# Design review: an antibody Fv against a Zooshikella Hpt domain-containing protein

Target, an Hpt domain-containing protein from Zooshikella: MEHIDLAALQELQEVMEDEYNQLVETFIRDSEQRIAAMDEALAEHDAEQMRELAHSLKGSCLNMFITPLAHLAREIENLARERQLEPISPLILGLQQEFKTVSRLLKETLTD

Starting Fv, with heavy chain (HC) and light chain (LC) each numbered sequentially: VH: QVQLQHSGGGLEQPGGSLRISCAASGFTLSKSRMSWVRQAPGKGLQWVSTISSITGSTHYADSVRGRFTVSRDTSKNMVYLQMNSLRVEDTALYYCVKEGSDDDFWGQGTLVTVSS VL: DIQMTQSPATLSVSPGETVTLSCRASQSTLGDVAWYRHKAGQAPMILVSGTSYRASGAPARFSGSGYGTEFTLTITSLQSEDFAVYYCLQDNSPSYTFGQGTKVEVK

The two are predicted to dock like this:
């Protein structure tokens, strides 16, 4: 299973040049904040916030060609739209684990 | 109840500046994605900018990047759009939009006219 | 950037008819497509989000569907308030892309 479409990401890196590292660092920082906020939304039973966080994470992942993480976020988004929060808890655990892998891989693409 | 009240529209000359505002109530502003969408006369809807929930990251359409700045003041429950280097094509009705899970919420819009 | 192409540009129909509006995205959206009805002098009204989820304020006669890059909005038994302009939107946060609009007008 490919966590990131690295060929597509390499093409993006070539186009972005000097801006690529900032794009990756912003993605990682923003995603960490969103995932942490998902834990809070779950604890507060806030389905609207959960849906919005999942939607935003999904969009960021698609723009970076990070398809498996985007699919997990979509599943959470759809459940939250239906206000079905109980099934989301184990999905957040899977999301956190996938994001950890994605973060490591993205950091390996950074240049000086 | 979610309410979005616009202010700050008006007439300006090309190259001028204008700030439009959206007063928000009935929700936690820092937890909400807030966007500006505009409609030029006789044209369709066009996204202008977004300030993301939680992260506060700002984003812009290509046509306004470098000229417009979106910001928020959560202590005053305000969203702002600072519009610099205005062009005639920026003439439009500007909507402030709050995303919601069941529905979004749109203000009534404020008219910005750029005319030489 | 993602492009959203709506068709037809104008649709002339009678009240009570069932109509289907089309929207094509230049790349996959993973269910990010929304539909809006915009009547002159009013703010746009969201009808559908997430490709197929009817908004809470939207009448039951509206339904959305789609997969990949092809999306539709169906209006069954078209009412007088439905003669308006309809926009599809790709909401791939942080950006939005609106289609050009489809005008639904009385025949």
């Amino acid at each position: 299973m490919e966590h990131i479409d690295l060929a597509a990401l390499q093409e993006l890196q070539e186009v972005m040049e000097d801006e690529y590292n900032q794009l990756v660092e912003t993605f990682i920082r923003d995603s960490e904040q969103r995932i942490a906020a998902m834990d809070e939304a779950l604890a507060e039973h806030d389905a609207e916030q959960m849906r919005e966080l999942a939607h935003s994470l999904k969009g960021s992942c698609l723009n970076m060609f990070i398809t498996p993480l985007a699919h997990l976020a979509r599943e959470i988004e759809n459940l939250a739209r239906e206000r079905q929060l109980e099934p989301i808890s184990p999905l957040i655990l899977g999301l956190q684990q996938e994001f950890k892998t994605v973060s490591r891989l993205l950091k390996e693409t950074l240049t000086d | 109840q979610v309410q979005l009240q616009h202010s700050g529209g008006g007439l300006e000359q090309p190259g001028g500046s204008l700030r439009i505002s959206c007063a928000a109530s009935g929700f936690t502003l820092s937890k909400s994605r807030m966007s500006w969408v505009r409609q030029a006369p006789g044209k369709g809807l066009q996204w202008v900018s977004t300030i993301s929930s939680i992260t506060g990251s700002t984003h812009y359409a290509d046509s306004v990047r470098g000229r417009f700045t979106v910001s928020r003041d959560t202590s005053k429950n305000m969203v702002y759009l600072q519009m610099n280097s205005l062009r005639v094509e920026d003439t439009a009705l500007y909507y402030c939009v709050k995303e919601g899970s069941d529905d979004d919420f749109w203000g009534q819009g404020t008219l910005v006219t750029v005319s030489s | 950037d993602i492009q959203m192409t709506q068709s037809p540009a104008t649709l002339s129909v009678s009240p009570g008819e069932t109509v289907t509006l089309s929207c094509r995205a230049s790349q996959s959206t993973l269910g990010d497509v929304a539909w809006y009805r915009h009547k002159a002098g009013q703010a746009p009204m969201i009808l559908v989000s997430g490709t197929s989820y009817r908004a809470s304020g939207a009448p039951a006669r509206f339904s959305g569907s789609g997969y990949g890059t092809e999306f539709t909005l169906t209006i069954t038994s078209l009412q007088s308030e439905d003669f308006a302009v309809y926009y599809c939107l790709q909401d791939n946060s942080p950006s939005y892309t609106f289609g050009q609009g489809t005008k639904v007008e009385v025949k």

Every structure and every effect on binding below is a computational prediction, not a measurement.

## 1. HC 102 and LC 93

This variant changes D to N at HC position 102 and S to N at LC position 93. D102 forms a salt bridge with target R83, while S93 only grazes the target. The pair's predicted effect on binding is neutral, so the starting design remains the reference. HC N102 trades the bridge for packing against target R81, and LC N93 hydrogen-bonds to target S56 and N63. Gains and losses may cancel.

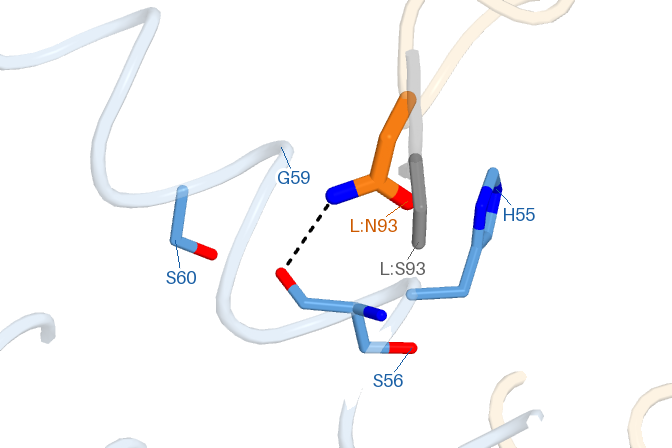
S (gray) to N (orange) at LC position 93, with target H55, S56, G59 and S60 (blue). Dashes in these pictures mark polar contacts in a single prediction; the discussion ignores those that don't recur across predictions.

## 2. HC 33 and LC 91

The substitutions are R to H at HC position 33 and D to Q at LC position 91. R33 lightly contacts target E52 and H55, and D91 packs against and hydrogen-bonds to that histidine. All told, the variant is predicted to bind far more weakly than the reference. No reliable pose emerges, and neither substitution can be singled out.

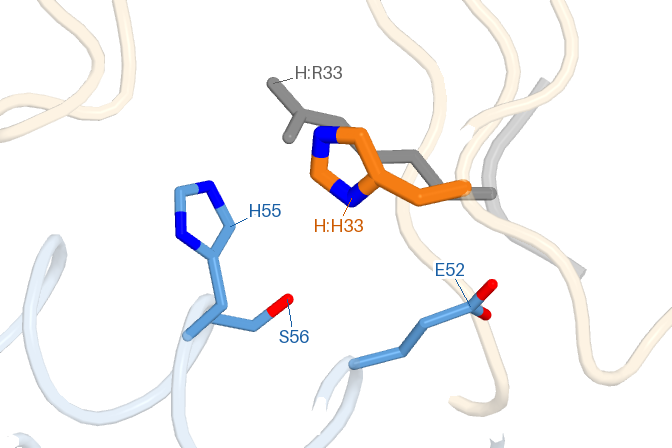
R to H at HC position 33, with target E52, H55 and S56.

## 3. LC 91

D to S at LC position 91 alters that same partner of target H55 on its own. Against the reference, modelled binding is weaker. Serine keeps the backbone hydrogen bond but loses the side-chain bond and packing, probably because it is too short.

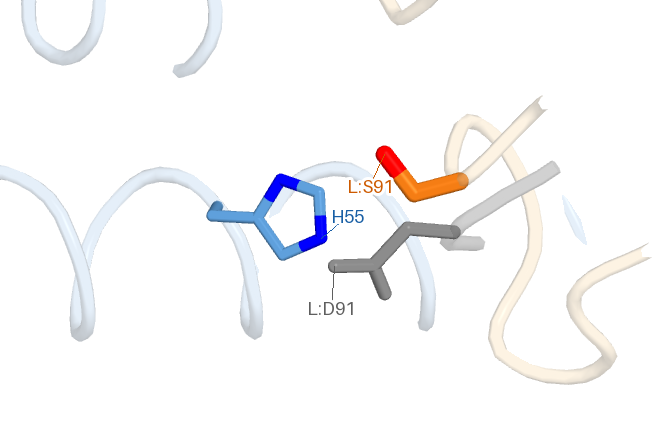
D to S at LC position 91, with target H55.

## 4. HC 31

K to T at HC position 31 replaces a lysine that forms a salt bridge with target E44 and rests against Q49. Predicted affinity falls steeply. The pose is uncertain, but a short, neutral threonine presumably cannot replace the charge pair.

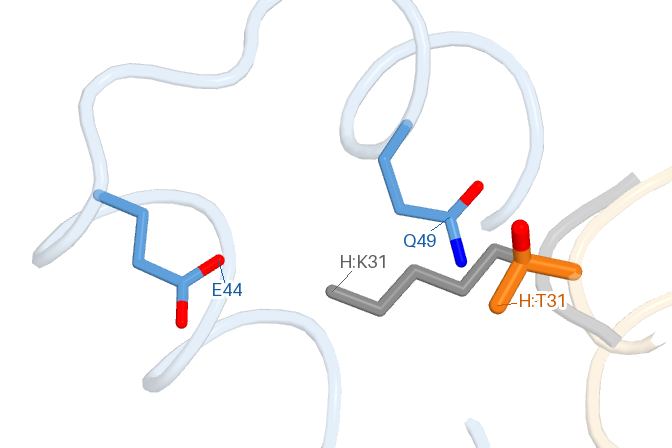
K to T at HC position 31, with target E44 and Q49.

## 5. HC 98 and LC 50

K to R at HC position 98 accompanies G to L at LC position 50. K98 forms a salt bridge with target E48, and G50 just reaches target R81. The computed effect is strongly detrimental, leaving no dependable pose. Either larger side chain could crowd the interface.

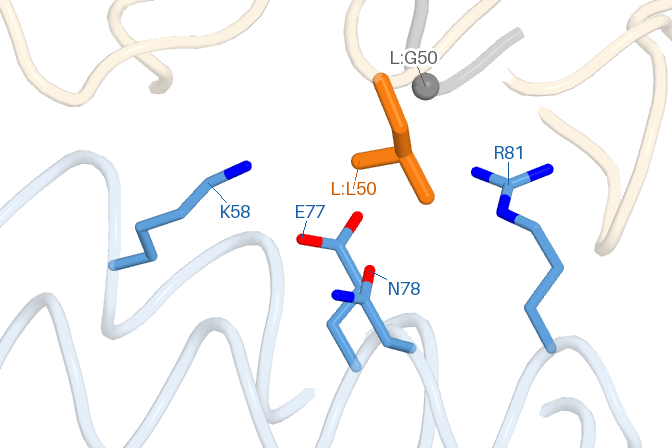
G to L at LC position 50, with target K58, E77, N78 and R81.

## 6. HC 98 and LC 53

K to R at HC position 98 now comes with Y to L at LC position 53, whose ring lies against target R81 and E82. This variant is expected to bind much more weakly, and its pose is unresolved. The shared arginine is a suspect, but it is never tested alone.

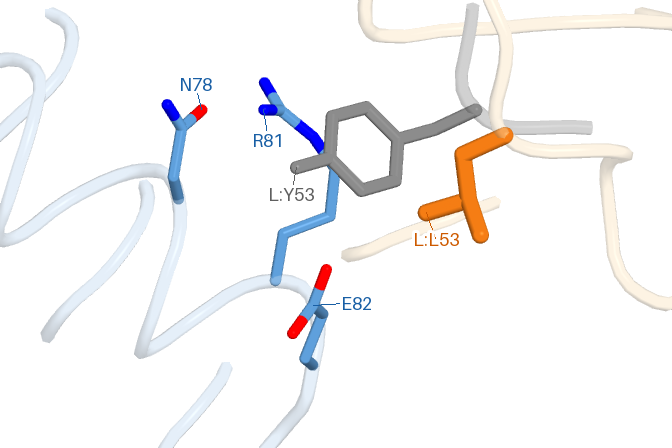
Y to L at LC position 53, with target N78, R81 and E82.

## 7. HC 31

K to F at HC position 31 puts a ring in place of the lysine paired with target E44. Relative to the reference, predicted binding is far weaker, with no trustworthy pose. Small and bulky neutral residues both fare poorly, suggesting that the charge matters.

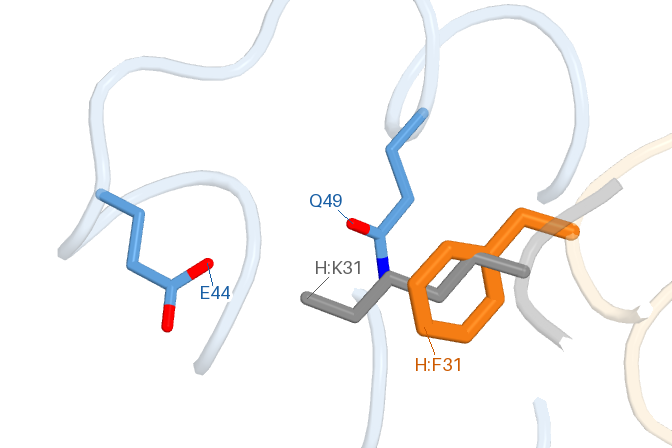
K to F at HC position 31, with target E44 and Q49.

## 8. HC 52

S to E at HC position 52 lengthens a side chain that scarcely reaches target R34. Predicted affinity rises, and this variant becomes the reference. Glutamate forms a salt bridge with R34, probably by supplying both reach and opposite charge. Nearby, HC I54 gains packing against target L53.

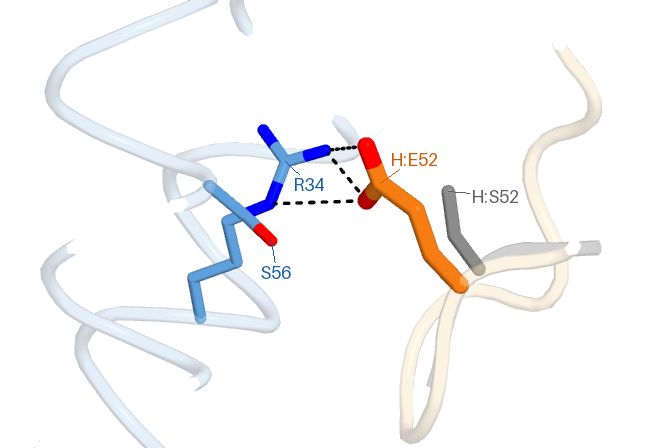
S to E at HC position 52, with target R34 and S56.

## 9. HC 52

E to W at HC position 52 exchanges the new partner of target R34 for a large aromatic. The modelled effect is severely detrimental, so glutamate stays. Tryptophan lies against target H55 and S56, which apparently cannot make up for the lost salt bridge.

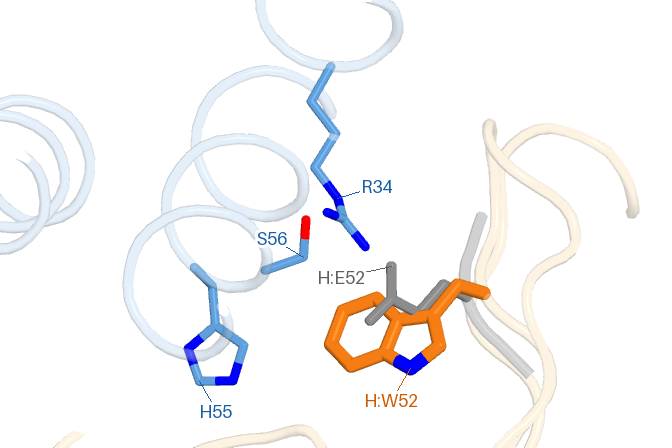
E to W at HC position 52, with target R34, H55 and S56.

## 10. LC 96

Y to D at LC position 96 replaces a ring in marginal contact with target H55. Overall, the variant is predicted to bind more strongly and becomes the reference. D96 makes no stable target contact. HC S101 gains hydrogen bonds to target E48 and R51, while LC D91 loses its side-chain bond to target H55. The benefit may be indirect, as the contacts offer no clear explanation.

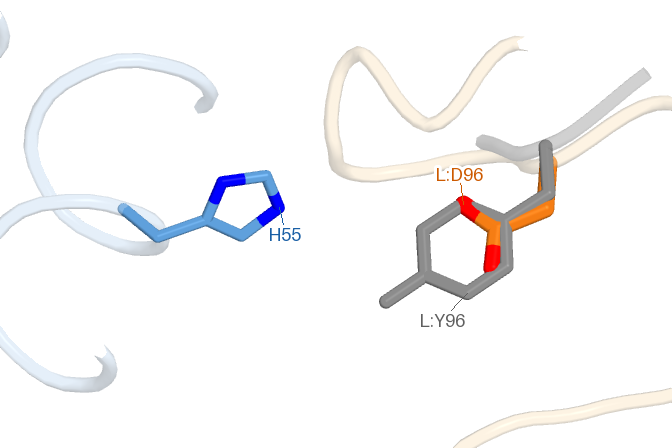
Y to D at LC position 96, with target H55.

## 11. LC 92

N to E at LC position 92 changes a residue with no persistent target contact in the current reference. Computed binding is about equivalent, and the reference stands. Glutamate reaches target L62, but a charged group is probably an indifferent partner for leucine.

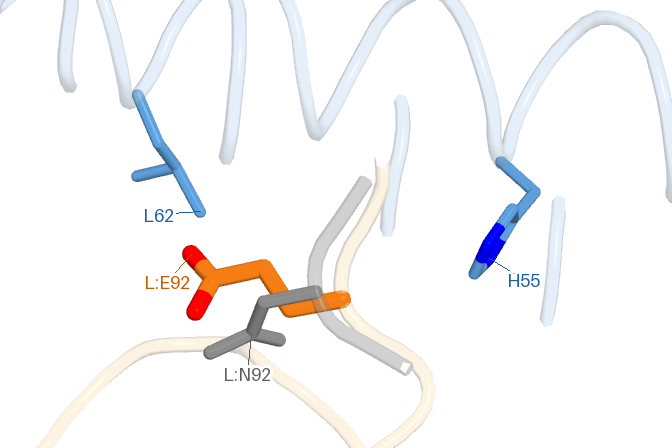
N to E at LC position 92, with target H55 and L62.

## 12. LC 92

N to F at LC position 92 replaces the same unengaged asparagine. Modelled affinity rises, making this the reference. Phenylalanine also packs against target L62, and the contrast with glutamate suggests that this spot rewards a nonpolar surface.

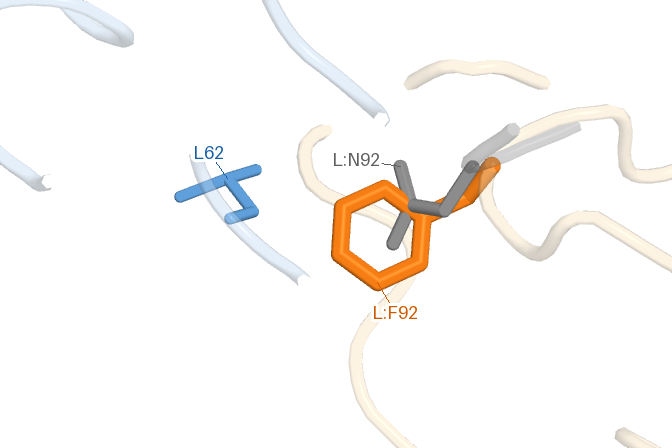
N to F at LC position 92, with target L62.

## 13. LC 93

S to Y at LC position 93 enlarges a serine that has no steady hold on the target. The predicted effect is roughly neutral, leaving the reference unchanged. Tyrosine hydrogen-bonds to target R34, covers S56, G59 and S60, and makes a backbone hydrogen bond to N63. However, LC F92 loses target L62 and LC L30 loses target R74, which may offset those gains.

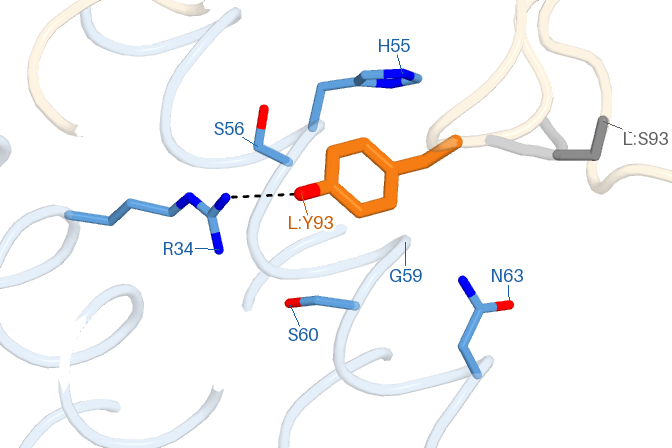
S to Y at LC position 93, with target R34, H55, S56, G59, S60 and N63.

## 14. HC 52

E to I at HC position 52 replaces the glutamate that pairs with target R34 and now also hydrogen-bonds to S56. The variant is expected to bind far more weakly and is set aside. Isoleucine only brushes the target, again pointing to the value of the carboxylate.

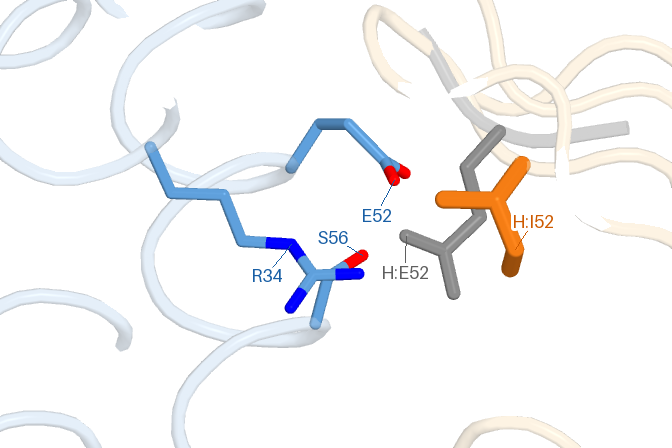
E to I at HC position 52, with target R34, E52 and S56.

## 15. LC 30 and LC 93

This variant combines L to F at LC position 30 with S to Y at LC position 93. L30 makes a backbone hydrogen bond to target R74, and S93 has no lasting contact. Against the reference, predicted binding is stronger, and both substitutions are kept. Y93 repeats its contacts from variant 13, while LC F30 and F92 both pack against target L62. Since Y93 alone is neutral, F30 appears to make the difference, though whether it needs Y93 is untested.

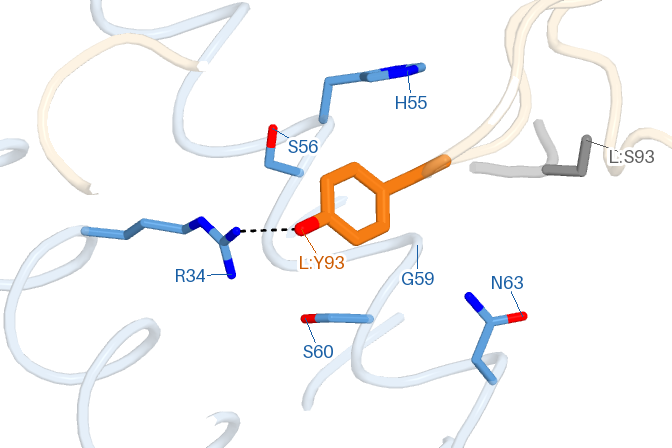
S to Y at LC position 93, with the previous binder overlaid on the new pose beside target R34, H55, S56, G59, S60 and N63.

## The resulting design and what the target favors

Variant 15 is the best overall, with predicted binding far stronger than the starting design's. It carries HC E52 and LC F30, F92, Y93 and D96.

Final sequence: VH: QVQLQHSGGGLEQPGGSLRISCAASGFTLSKSRMSWVRQAPGKGLQWVSTIESITGSTHYADSVRGRFTVSRDTSKNMVYLQMNSLRVEDTALYYCVKEGSDDDFWGQGTLVTVSS VL: DIQMTQSPATLSVSPGETVTLSCRASQSTFGDVAWYRHKAGQAPMILVSGTSYRASGAPARFSGSGYGTEFTLTITSLQSEDFAVYYCLQDFYPSDTFGQGTKVEVK

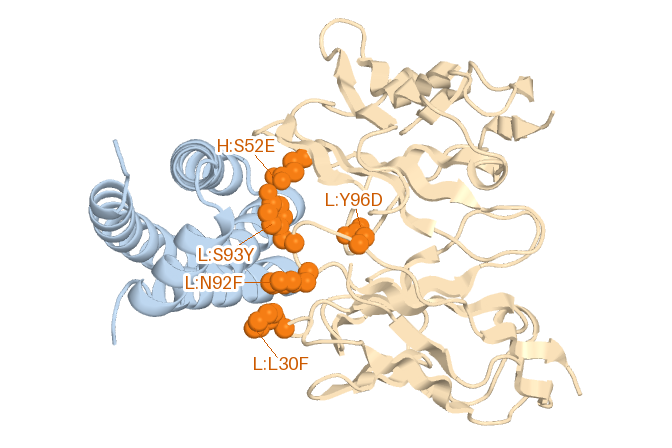
The final complex, with the target pale blue, the binder pale orange and the substituted side chains as orange spheres.

The predictions favor matched charges along this largely helical site. The clearest cases are lysine at HC 31, facing target E40 and E44, and glutamate at HC 52, facing target R34. HC D102 with target R83 and LC D32 with target K58 add salt bridges, though neither is tested alone. Small polar HC S53 and S101 supply hydrogen bonds across target E48 to E52.

The predictions also favor aromatics at LC 30 and 92 around target L62, with tyrosine accommodated at LC 93. HC I54, HC T55 and LC Y53 provide further packing. Aspartate is preferred to serine at LC 91, beside target H55, and to tyrosine at LC 96.

They argue against neutral replacements for HC K31 and hydrophobic ones for HC E52. Histidine at HC 33, arginine at HC 98, glutamine at LC 91 and leucine at LC 50 or 53 deserve caution, although each fares poorly only as part of a pair and is never tested alone.